The target was UbiE, a bacterial C-methyltransferase of ubiquinone and menaquinone biosynthesis. Its binding site combined helical surfaces with several loops, offering a mix of hydrophobic and charged side chains to a 124-residue nanobody.

Target sequence: MNENIFNGIADIYDKYRPSYPSSLFSYLCSDIGINFHTTIADIGSGTGILSKKLLNICNCVYAVEPNDDMRKIAESNLSHKNNFISIRATAESTTLPEHCIDYITAAQSFHWFNRKLFKIECQRILKDKGRVILIWNCRQEDNQIVQAIDSISREFCPDFSGASCGMRGEKNSGDYCDFFIGDYETKSFYNPIIFNKESFLGLHQSASYCPDRRDENYTKYIDSLSIFFDTNCKNGRLRLENNTHCYIGYV

Starting nanobody: EVQVVESGGGLVQPGGSLRLSCAASGFTSDYRISRIAWYRQAPGNQHERVAIILESGRTQYRDSVKGRFTISRDNAKNTGYLQMNSLKSEDTAVYYCATKLVMRMNPEISYTYWGQGTQVTVSS

Here is the predicted structure of the unmutated complex.
């Protein structure tokens, strides 16, 4: 029952995943020009964490999310807002009309899309001067706390291949050159994550790479994280260095 | 509803072979199987992981079965397999398949489903 769906439950995901910094939205308004005449499609919107923030700065958000559990949470949180429109669809086939969207946002989700098909769909629904905005929360990989947590995960989690981030491999290929046409803008925002013990353990328990709860490594993993937190926290808090990265361009 | 069904257990003599199957069904194309793992439990013991195969094809095995057991998967059929060769009496257990489903659009959303178990008995 609950044990079979404990890892990755949408409510736990929504509760423990990091949000986005106010400086990102200031940049979107002042430099990019998002305003209350702007229509945004938030693709792979999940529980609506980004959509919630976007609704405060634009005319309308179409939140595109195929997963029923995630979408129901977003709807429960946001359907009272008249400018929130929930769409049950994929990134590759949004069902939105052609040439109706000023900006497309994809946060923490772009690496899961079929890049070629998503580009075609973006071209279909974007207005002539519309752009795509890719957004990532990425741990600072050089930070000693980040490295130590990654080492614990690598020891006990067979699926662990590093933090989910579209920047992986960026040095090797210019990662988004096959997606954006021409130059694209890159901007980074400091966005540290502050944990108490409950939220620290909860985040890692919700990870898709977390061992199954019957696995002997599950208890070892959680115990190692618990000891790490207790050893490294200050006043019951642990700071995890994180940046929010934003990539904006034409497709 | 998602179901995971094991099959292929039975009684075999030491040195024999069995092939276990783990079929997952009841989920939409919004999901894919990120990993398949086989666990076993003998009476009085805790569950122990026997083998795991990731979506990439990478595998890990418990030391006591390395070289004798082979895990594989057929993604088109949403089915995992455990080929068990050179069976020993200490391999006698109920074998459970655990499948982890992830959402294609957001693979951080995941669910693990367990089968009912299939008995493997190795005795002369």
């Amino acid at each position: 029952m609950n044990e079979n769906i404990f890892n990755g439950i949408a409510d736990i995901y929504d509760k423990y995943r990091p949000s986005y910094p106010s400086s990102l939205f200031s940049y979107l308004c002042s430099d990019i020009g998002i305003n209350f005449h702007t229509t945004i499609a938030d693709i792979g919107s999940g529980t609506g964490i980004l959509s919630k923030k976007l609704l405060n700065i634009c005319n309308c958000v179409y939140a595109v999310e195929p997963n029923d559990d995630m979408r129901k949470i977003a709807e429960s949180n946001l359907s009272h807002k008249n400018n929130f429109i929930s769409i049950r669809a994929t990134a590759e086939s949004t069902t939105l009309p052609e040439h109706c969207i000023d900006y497309i946002t994809a946060a923490q989700s772009f690496h899961w899309f079929n890049r070629k098909l998503f580009k075609i769909e973006c071209q279909r629904i974007l207005k002539d001067k519309g752009r795509v905005i890719l957004i990532w929360n990425c741990r600072q990989e050089d930070n000693q706390i980040v490295q130590a947590i990654d080492s614990i995960s690598r020891e006990f989690c067979p699926d662990f291949s590093g933090a989910s981030c579209g920047m992986r491999g960026e040095k090797n290929s210019g990662d988004y050159c096959d997606f954006f046409i021409g130059d694209y803008e890159t901007k980074s925002f400091y966005n540290p994550i502050i944990f108490n013990k409950e939220s620290f353990l909860g985040l890692h328990q919700s990870a898709s790479y977390c061992p199954d709860r019957r696995d002997e490594n599950y208890t070892k993993y959680i115990d190692s994280l618990s000891i790490f937190f207790d050893t490294n926290c200050k006043n019951g808090r642990l700071r995890l260095e994180n940046n929010t990265h934003c990539y904006i361009g034409y497709v | 509803e998602v179901q995971v069904v094991e099959s292929g257990g039975g009684l075999v003599q030491p040195g024999g072979s069995l092939r276990l199957s783990c079929a997952a069904s009841g989920f939409t194309s919004d999901y894919r199987i990120s990993r398949i793992a086989w666990y076993r439990q003998a009476p009085g013991n805790q569950h122990e992981r026997v083998a795991i195969i990731l979506e990439s094809g990478r595998t890990q095995y418990r030391d006591s079965v390395k070289g004798r057991f082979t895990i594989s998967r057929d993604n088109a059929k949403n089915t995992g397999y455990l080929q068990m060769n050179s069976l020993k009496s200490e391999d006698t257990a109920v074998y459970y398949c655990a499948t982890k489903l992830v959402m294609r659009m957001n693979p951080e959303i995941s669910y693990t489903y367990w089968g009912q178990g299939t008995q493997v008995t190795v005795s002369s």

All structures were predicted, and every shift in binding came from a computational assessment of those structures rather than from measurement. Numbering runs sequentially along each chain, not by an antibody scheme. Residues belong to the binder unless identified as the target's.

## Design 1: D30E and Y111H

Against the starting nanobody, D30E in CDR1 with Y111H in CDR3 came out about equivalent in predicted binding. D30 had no steady contact, and the longer glutamate only grazed target P66 and N67. Histidine exchanged the tyrosine's hydrogen bond to target D69 for packing on target F6 and I9, perhaps an even trade. The starting nanobody remained the current lead.

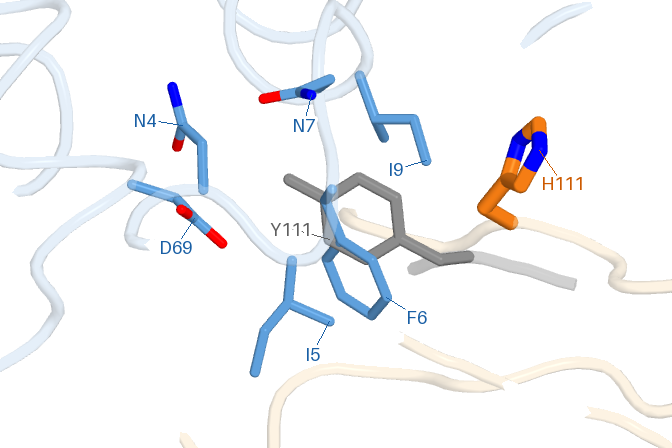
Y111H near target F6, I9 and D69, with the old side chain gray, the new one orange and target residues blue. Each close-up shows one of several predicted models, with close polar atoms joined by dashes; some don't hold up in repeat predictions, and the text doesn't count them.

## Design 2: S34M and R35N

Our calculations indicated that S34M and R35N, both in CDR1, favored complex formation. Methionine packed against target D159, where serine had made no lasting contact. R35 had formed salt bridges to target D159 and D212 and a hydrogen bond to the target C210 backbone; asparagine simply hydrogen-bonded to target D159.

The pose shifted, and K100 in CDR3 took up a salt bridge to target D159, which may have helped offset the arginine's loss. Both changes were carried forward.

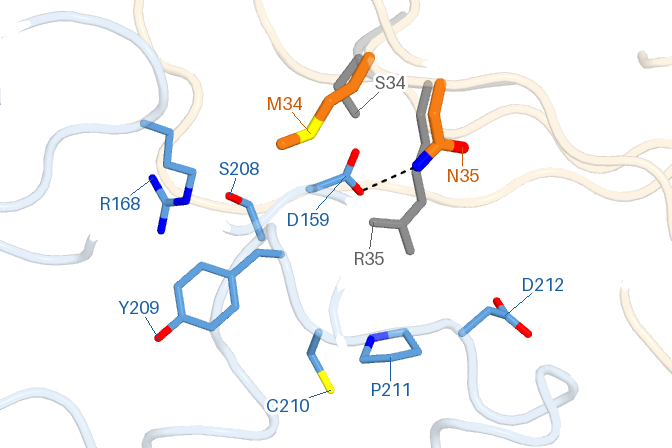
S34M and R35N with target D159, C210 and D212.

## Design 3: M34G and P107L

The computed verdict on M34G with P107L in CDR3 was a probable large loss of affinity. Glycine, having no side chain, gave up the packing on target D159. Leucine lay against target M70, whereas proline had rested on target W112, and K100 lost its hydrogen bond to the target C210 backbone. Both changes allow more backbone freedom, so looser loops may have contributed. Neither was kept.

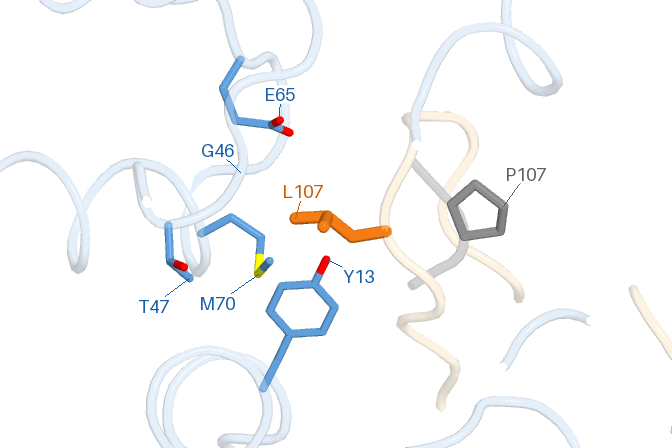
P107L near target Y13, G46 and M70, with the old binder laid onto the new pose.

## Design 4: M34S and I109F

Pairing M34S with I109F in CDR3 sent predicted affinity down. Serine scarcely reached target D159, and K100 again lost its bond to target C210. Phenylalanine kept the isoleucine's contacts with target I9, A10 and M70, but missed target Y13. This pair alone could not show which change was responsible, and the current lead stood.

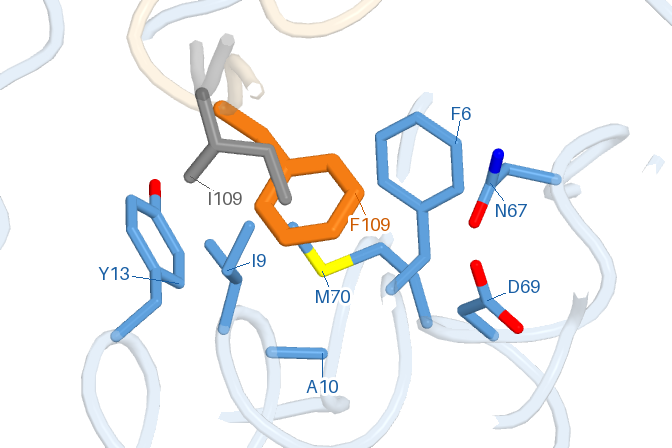
I109F among target I9, A10, Y13 and M70.

## Design 5: M34S and M105D

Relative to the current lead, M34S with M105D in CDR3 seemed to disfavor complex formation in the model. Serine again offered little to target D159. M105 had only brushed target W112 and F113, but aspartate brought a negative charge close to target E92, probably a repulsive pairing. The pose shifted, and hydrogen bonds to the backbone of target S208 and C210 were lost. Both changes were dropped.

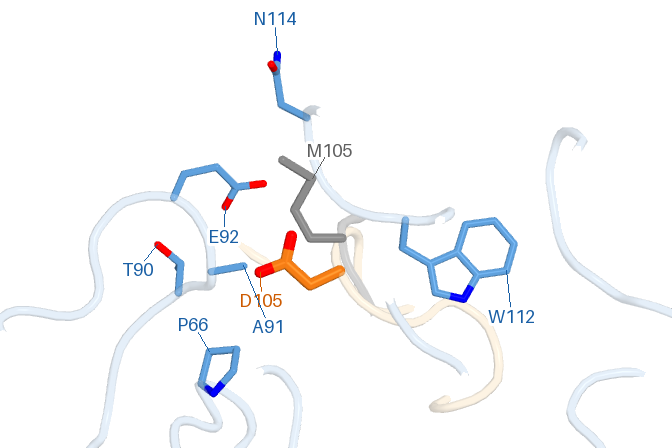
M105D near target T90, E92 and W112.

## Design 6: N35K and E108Y

For the variant with N35K in CDR1 and E108Y in CDR3, predicted affinity declined steeply. In the current lead, N35 hydrogen-bonded to target D159 and E108 to target Y13. The variant could not be placed reliably on the target, so there were no new contacts to explain the result, and it was set aside.

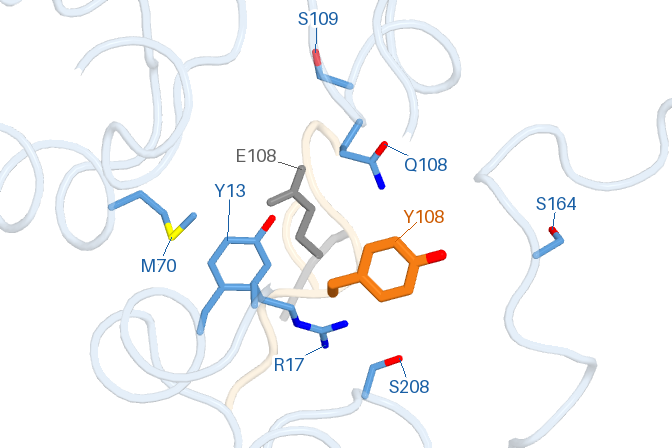
E108Y with target Y13, R17 and Q108.

## Design 7: Q60E and M105F

Set against the current lead, Q60E in CDR2 with M105F was computed to be roughly equivalent. Position 60 only skimmed target P158, whether neutral or charged. Phenylalanine replaced the methionine's faint contacts with packing on target T90 and E92, suggesting room for a bulky uncharged side chain. Neither change was adopted.

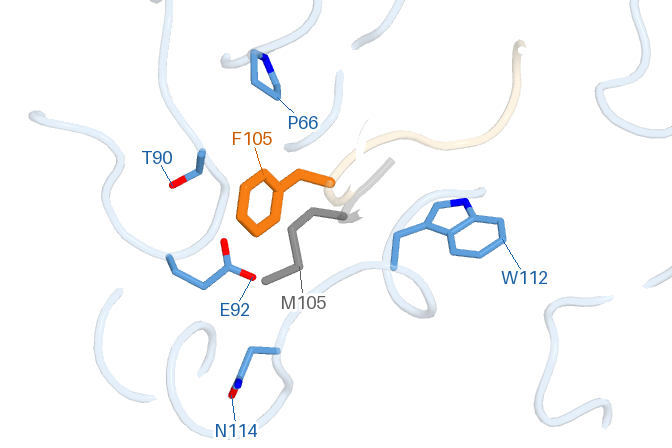
M105F beside target T90, E92 and W112.

## Design 8: N106G and Y111I

Calculations indicated that N106G and Y111I, both in CDR3, were together about neutral toward complex formation. N106 had lightly touched target E65 and W112; glycine hydrogen-bonded to the latter through its backbone, while P107 moved from target W112 onto target Y13 and G46. Isoleucine lost the tyrosine's hydrogen bond to target D69, but kept target F6 and added target I9. Gains and losses apparently balanced, and the current lead was unchanged.

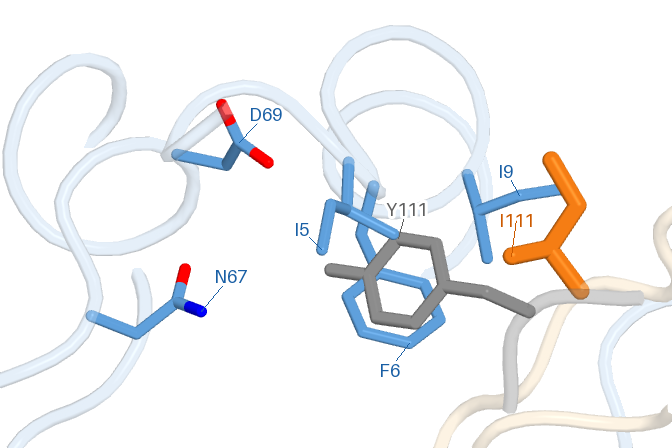
Y111I near target F6, I9 and D69.

## Design 9: Q60Y and K100N

The model's reading of Q60Y with K100N was a likely severe loss of affinity. Q60 had hardly met target P158, whereas K100 formed a salt bridge to target D159 and hydrogen bonds to the backbone of target S208 and C210. A short, neutral asparagine could hardly do all that, making K100N the likelier cause, though no trustworthy pose emerged to confirm it. The pair was discarded.

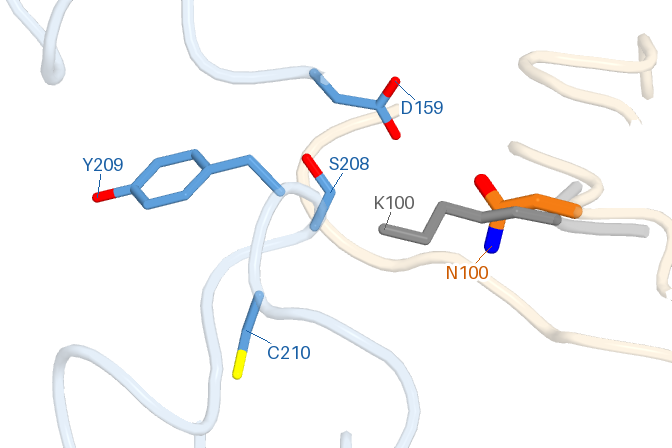
K100N with target D159, S208 and C210.

## Design 10: R32M and I109H

With R32M in CDR1 and I109H, computed affinity went down. Methionine lost the arginine's marginal contact with target W112. Histidine still lay against target I9, A10 and M70 but no longer target Y13, and L54 came away from target P158. A polar ring may have suited this largely hydrophobic patch less well than isoleucine. The current lead was retained.

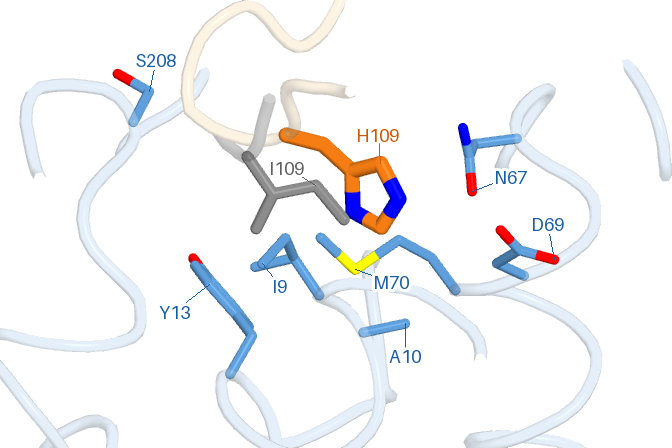
I109H among target I9, A10, Y13 and M70.

## Design 11: R58Q and I109F

Compared with the current lead, R58Q in CDR2 with I109F appeared to favor the modelled complex. Neither residue at position 58 held a steady contact. This time phenylalanine preserved the isoleucine's whole patch of target I9, A10, Y13 and M70. Elsewhere, R104 gained a salt bridge to target E92 and a hydrogen bond to the target W112 backbone.

Both changes were carried forward. Since I109F had also appeared in design 4, its value probably depended on its partner, and M34S may have caused that earlier decline.

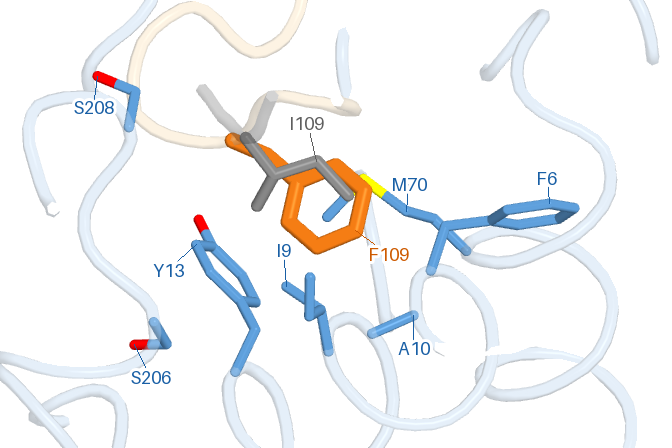
I109F with target F6, I9, A10, Y13 and M70.

## Design 12: F109Y and Y111H

For the F109Y and Y111H variant, expected affinity held about steady. Tyrosine at 109 stayed on the hydrophobic patch, exchanging target Y13 for target F6. Histidine at 111 gave up hydrogen bonds to target N67 and D69, but extended its packing from target F6 to target I5 and I9. The surface seemed to tolerate these alternative rings, but neither was kept.

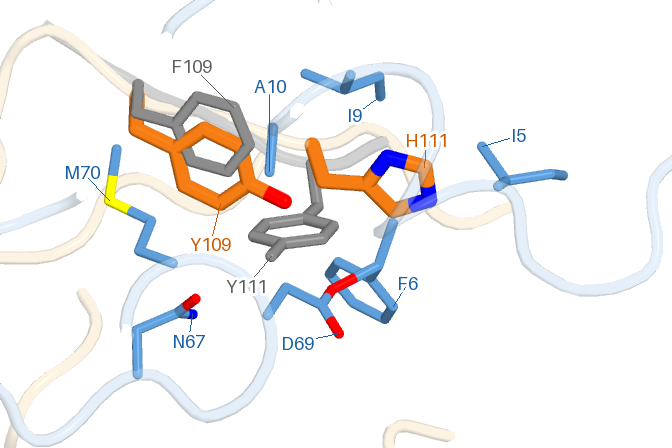
F109Y and Y111H near target I5, F6, I9 and M70.

## Design 13: R104S and F109S

Against the current lead, the CDR3 changes R104S and F109S came out worse in predicted binding. Serine at 104 lost the salt bridge to target E92 and kept only a glancing contact with target W112. Serine at 109 merely brushed target Y13, M70 and S208, where the ring had packed broadly. Either lost charge pairing or lost hydrophobic burial could explain the decline, and the pair was rejected.

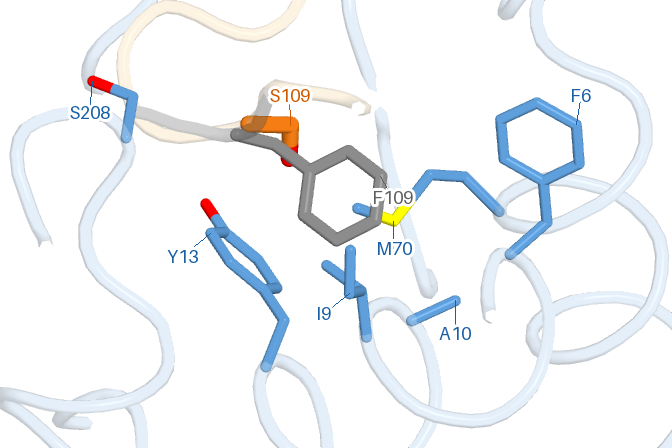
F109S among target I9, A10, Y13 and M70.

## Design 14: R32V and Y111I

By our calculations, R32V with Y111I favored complex formation. R32 had by now settled on target W112, with its positive charge close to target R168. Valine kept that packing without the likely repulsion. Isoleucine stayed on target F6 but shed the hydrogen bonds to target N67 and D69, while M103 gained packing on target F6 and M70.

Y111I had belonged to a neutral pair in design 8, which hinted at a role for R32V without isolating it. Both changes entered the current lead.

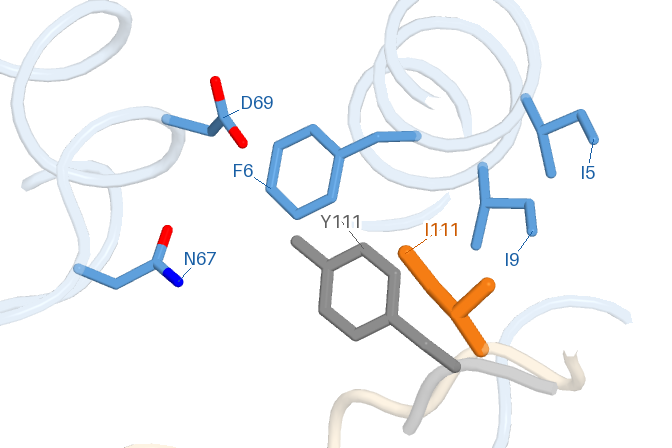
Y111I beside target F6, N67 and D69.

## Design 15: K100N and N106E

The prediction for K100N with N106E was a probable steep fall in affinity. The changes removed the lysine that bridged target D159, S208 and C210, and the asparagine that now hydrogen-bonded to target E65 and the target G46 backbone. Glutamate might have been repelled by target E65, but without a reliable pose this remained conjecture. Neither change was retained.

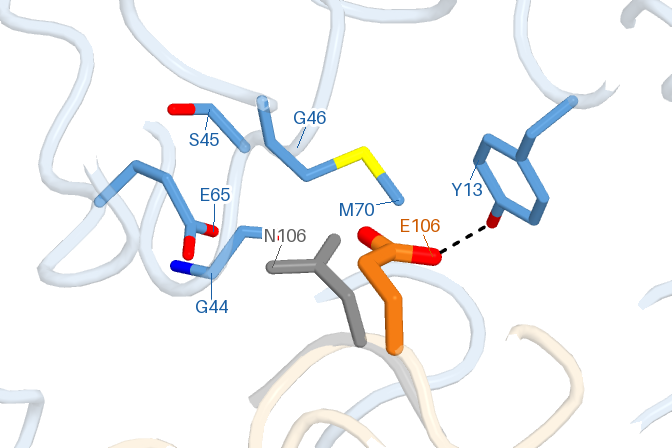
N106E near target Y13, G46 and E65.

## Design 16: M34Y and R104H

Combining M34Y with R104H sent modelled affinity sharply down. M34 had come to rest on target W112, whereas tyrosine lay against target D159 and R168. Histidine, shorter than arginine and mostly neutral, lost the salt bridge to target E92 and scarcely reached target W112. V32 also left that tryptophan, and K100 lost its bond to target C210, suggesting a disturbance beyond the changed positions. The current lead stood.

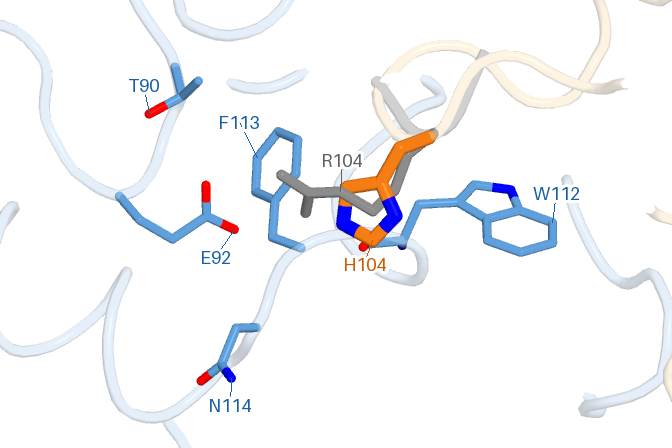
R104H with target E92, W112 and F113.

## The resulting nanobody

The best overall was design 14, predicted to bind far better than the start and modelled with a confident interface. It carried R32V, S34M, R35N, R58Q, I109F and Y111I.

Final sequence: EVQVVESGGGLVQPGGSLRLSCAASGFTSDYVIMNIAWYRQAPGNQHERVAIILESGQTQYRDSVKGRFTISRDNAKNTGYLQMNSLKSEDTAVYYCATKLVMRMNPEFSITYWGQGTQVTVSS

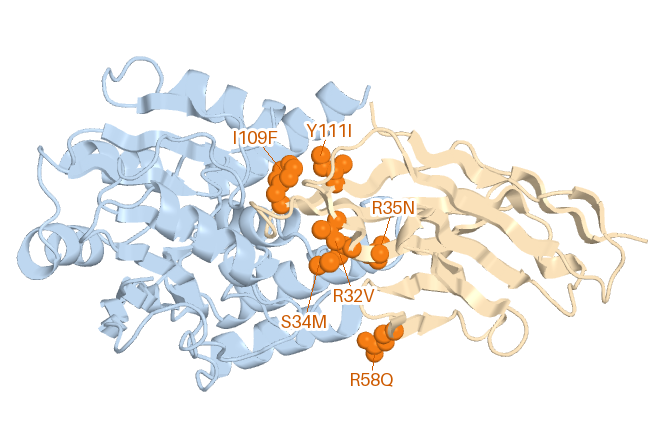
The whole final complex, with the target pale blue, the binder pale orange and side chains that differ from the start as orange spheres.

Because changes came in pairs, preferences at single positions remained inferences. CDR3 carried most of the interface, and the predictions favored two positive anchors there: K100 for target D159 and the backbone of target S208 and C210, and R104 for target E92 and W112. They also favored a bulky hydrophobic or aromatic residue at 109, against target I9, A10 and M70. Position 111 was more permissive, accepting tyrosine, histidine or isoleucine near target F6.

In CDR1, the favored combination was valine at 32 and methionine at 34 on target W112, with asparagine at 35 bonding to target D159. Framework residues Y39, R49 and W114 engaged the target loop around D212 to D215, but were never varied.

The predictions argued against removing either positive anchor, placing serine or histidine at 109, using glycine, serine or tyrosine at 34, and setting like charges together, as with aspartate at 105 beside target E92. They also favored leaving P107 and E108 alone, since each was replaced only in a design that fared far worse.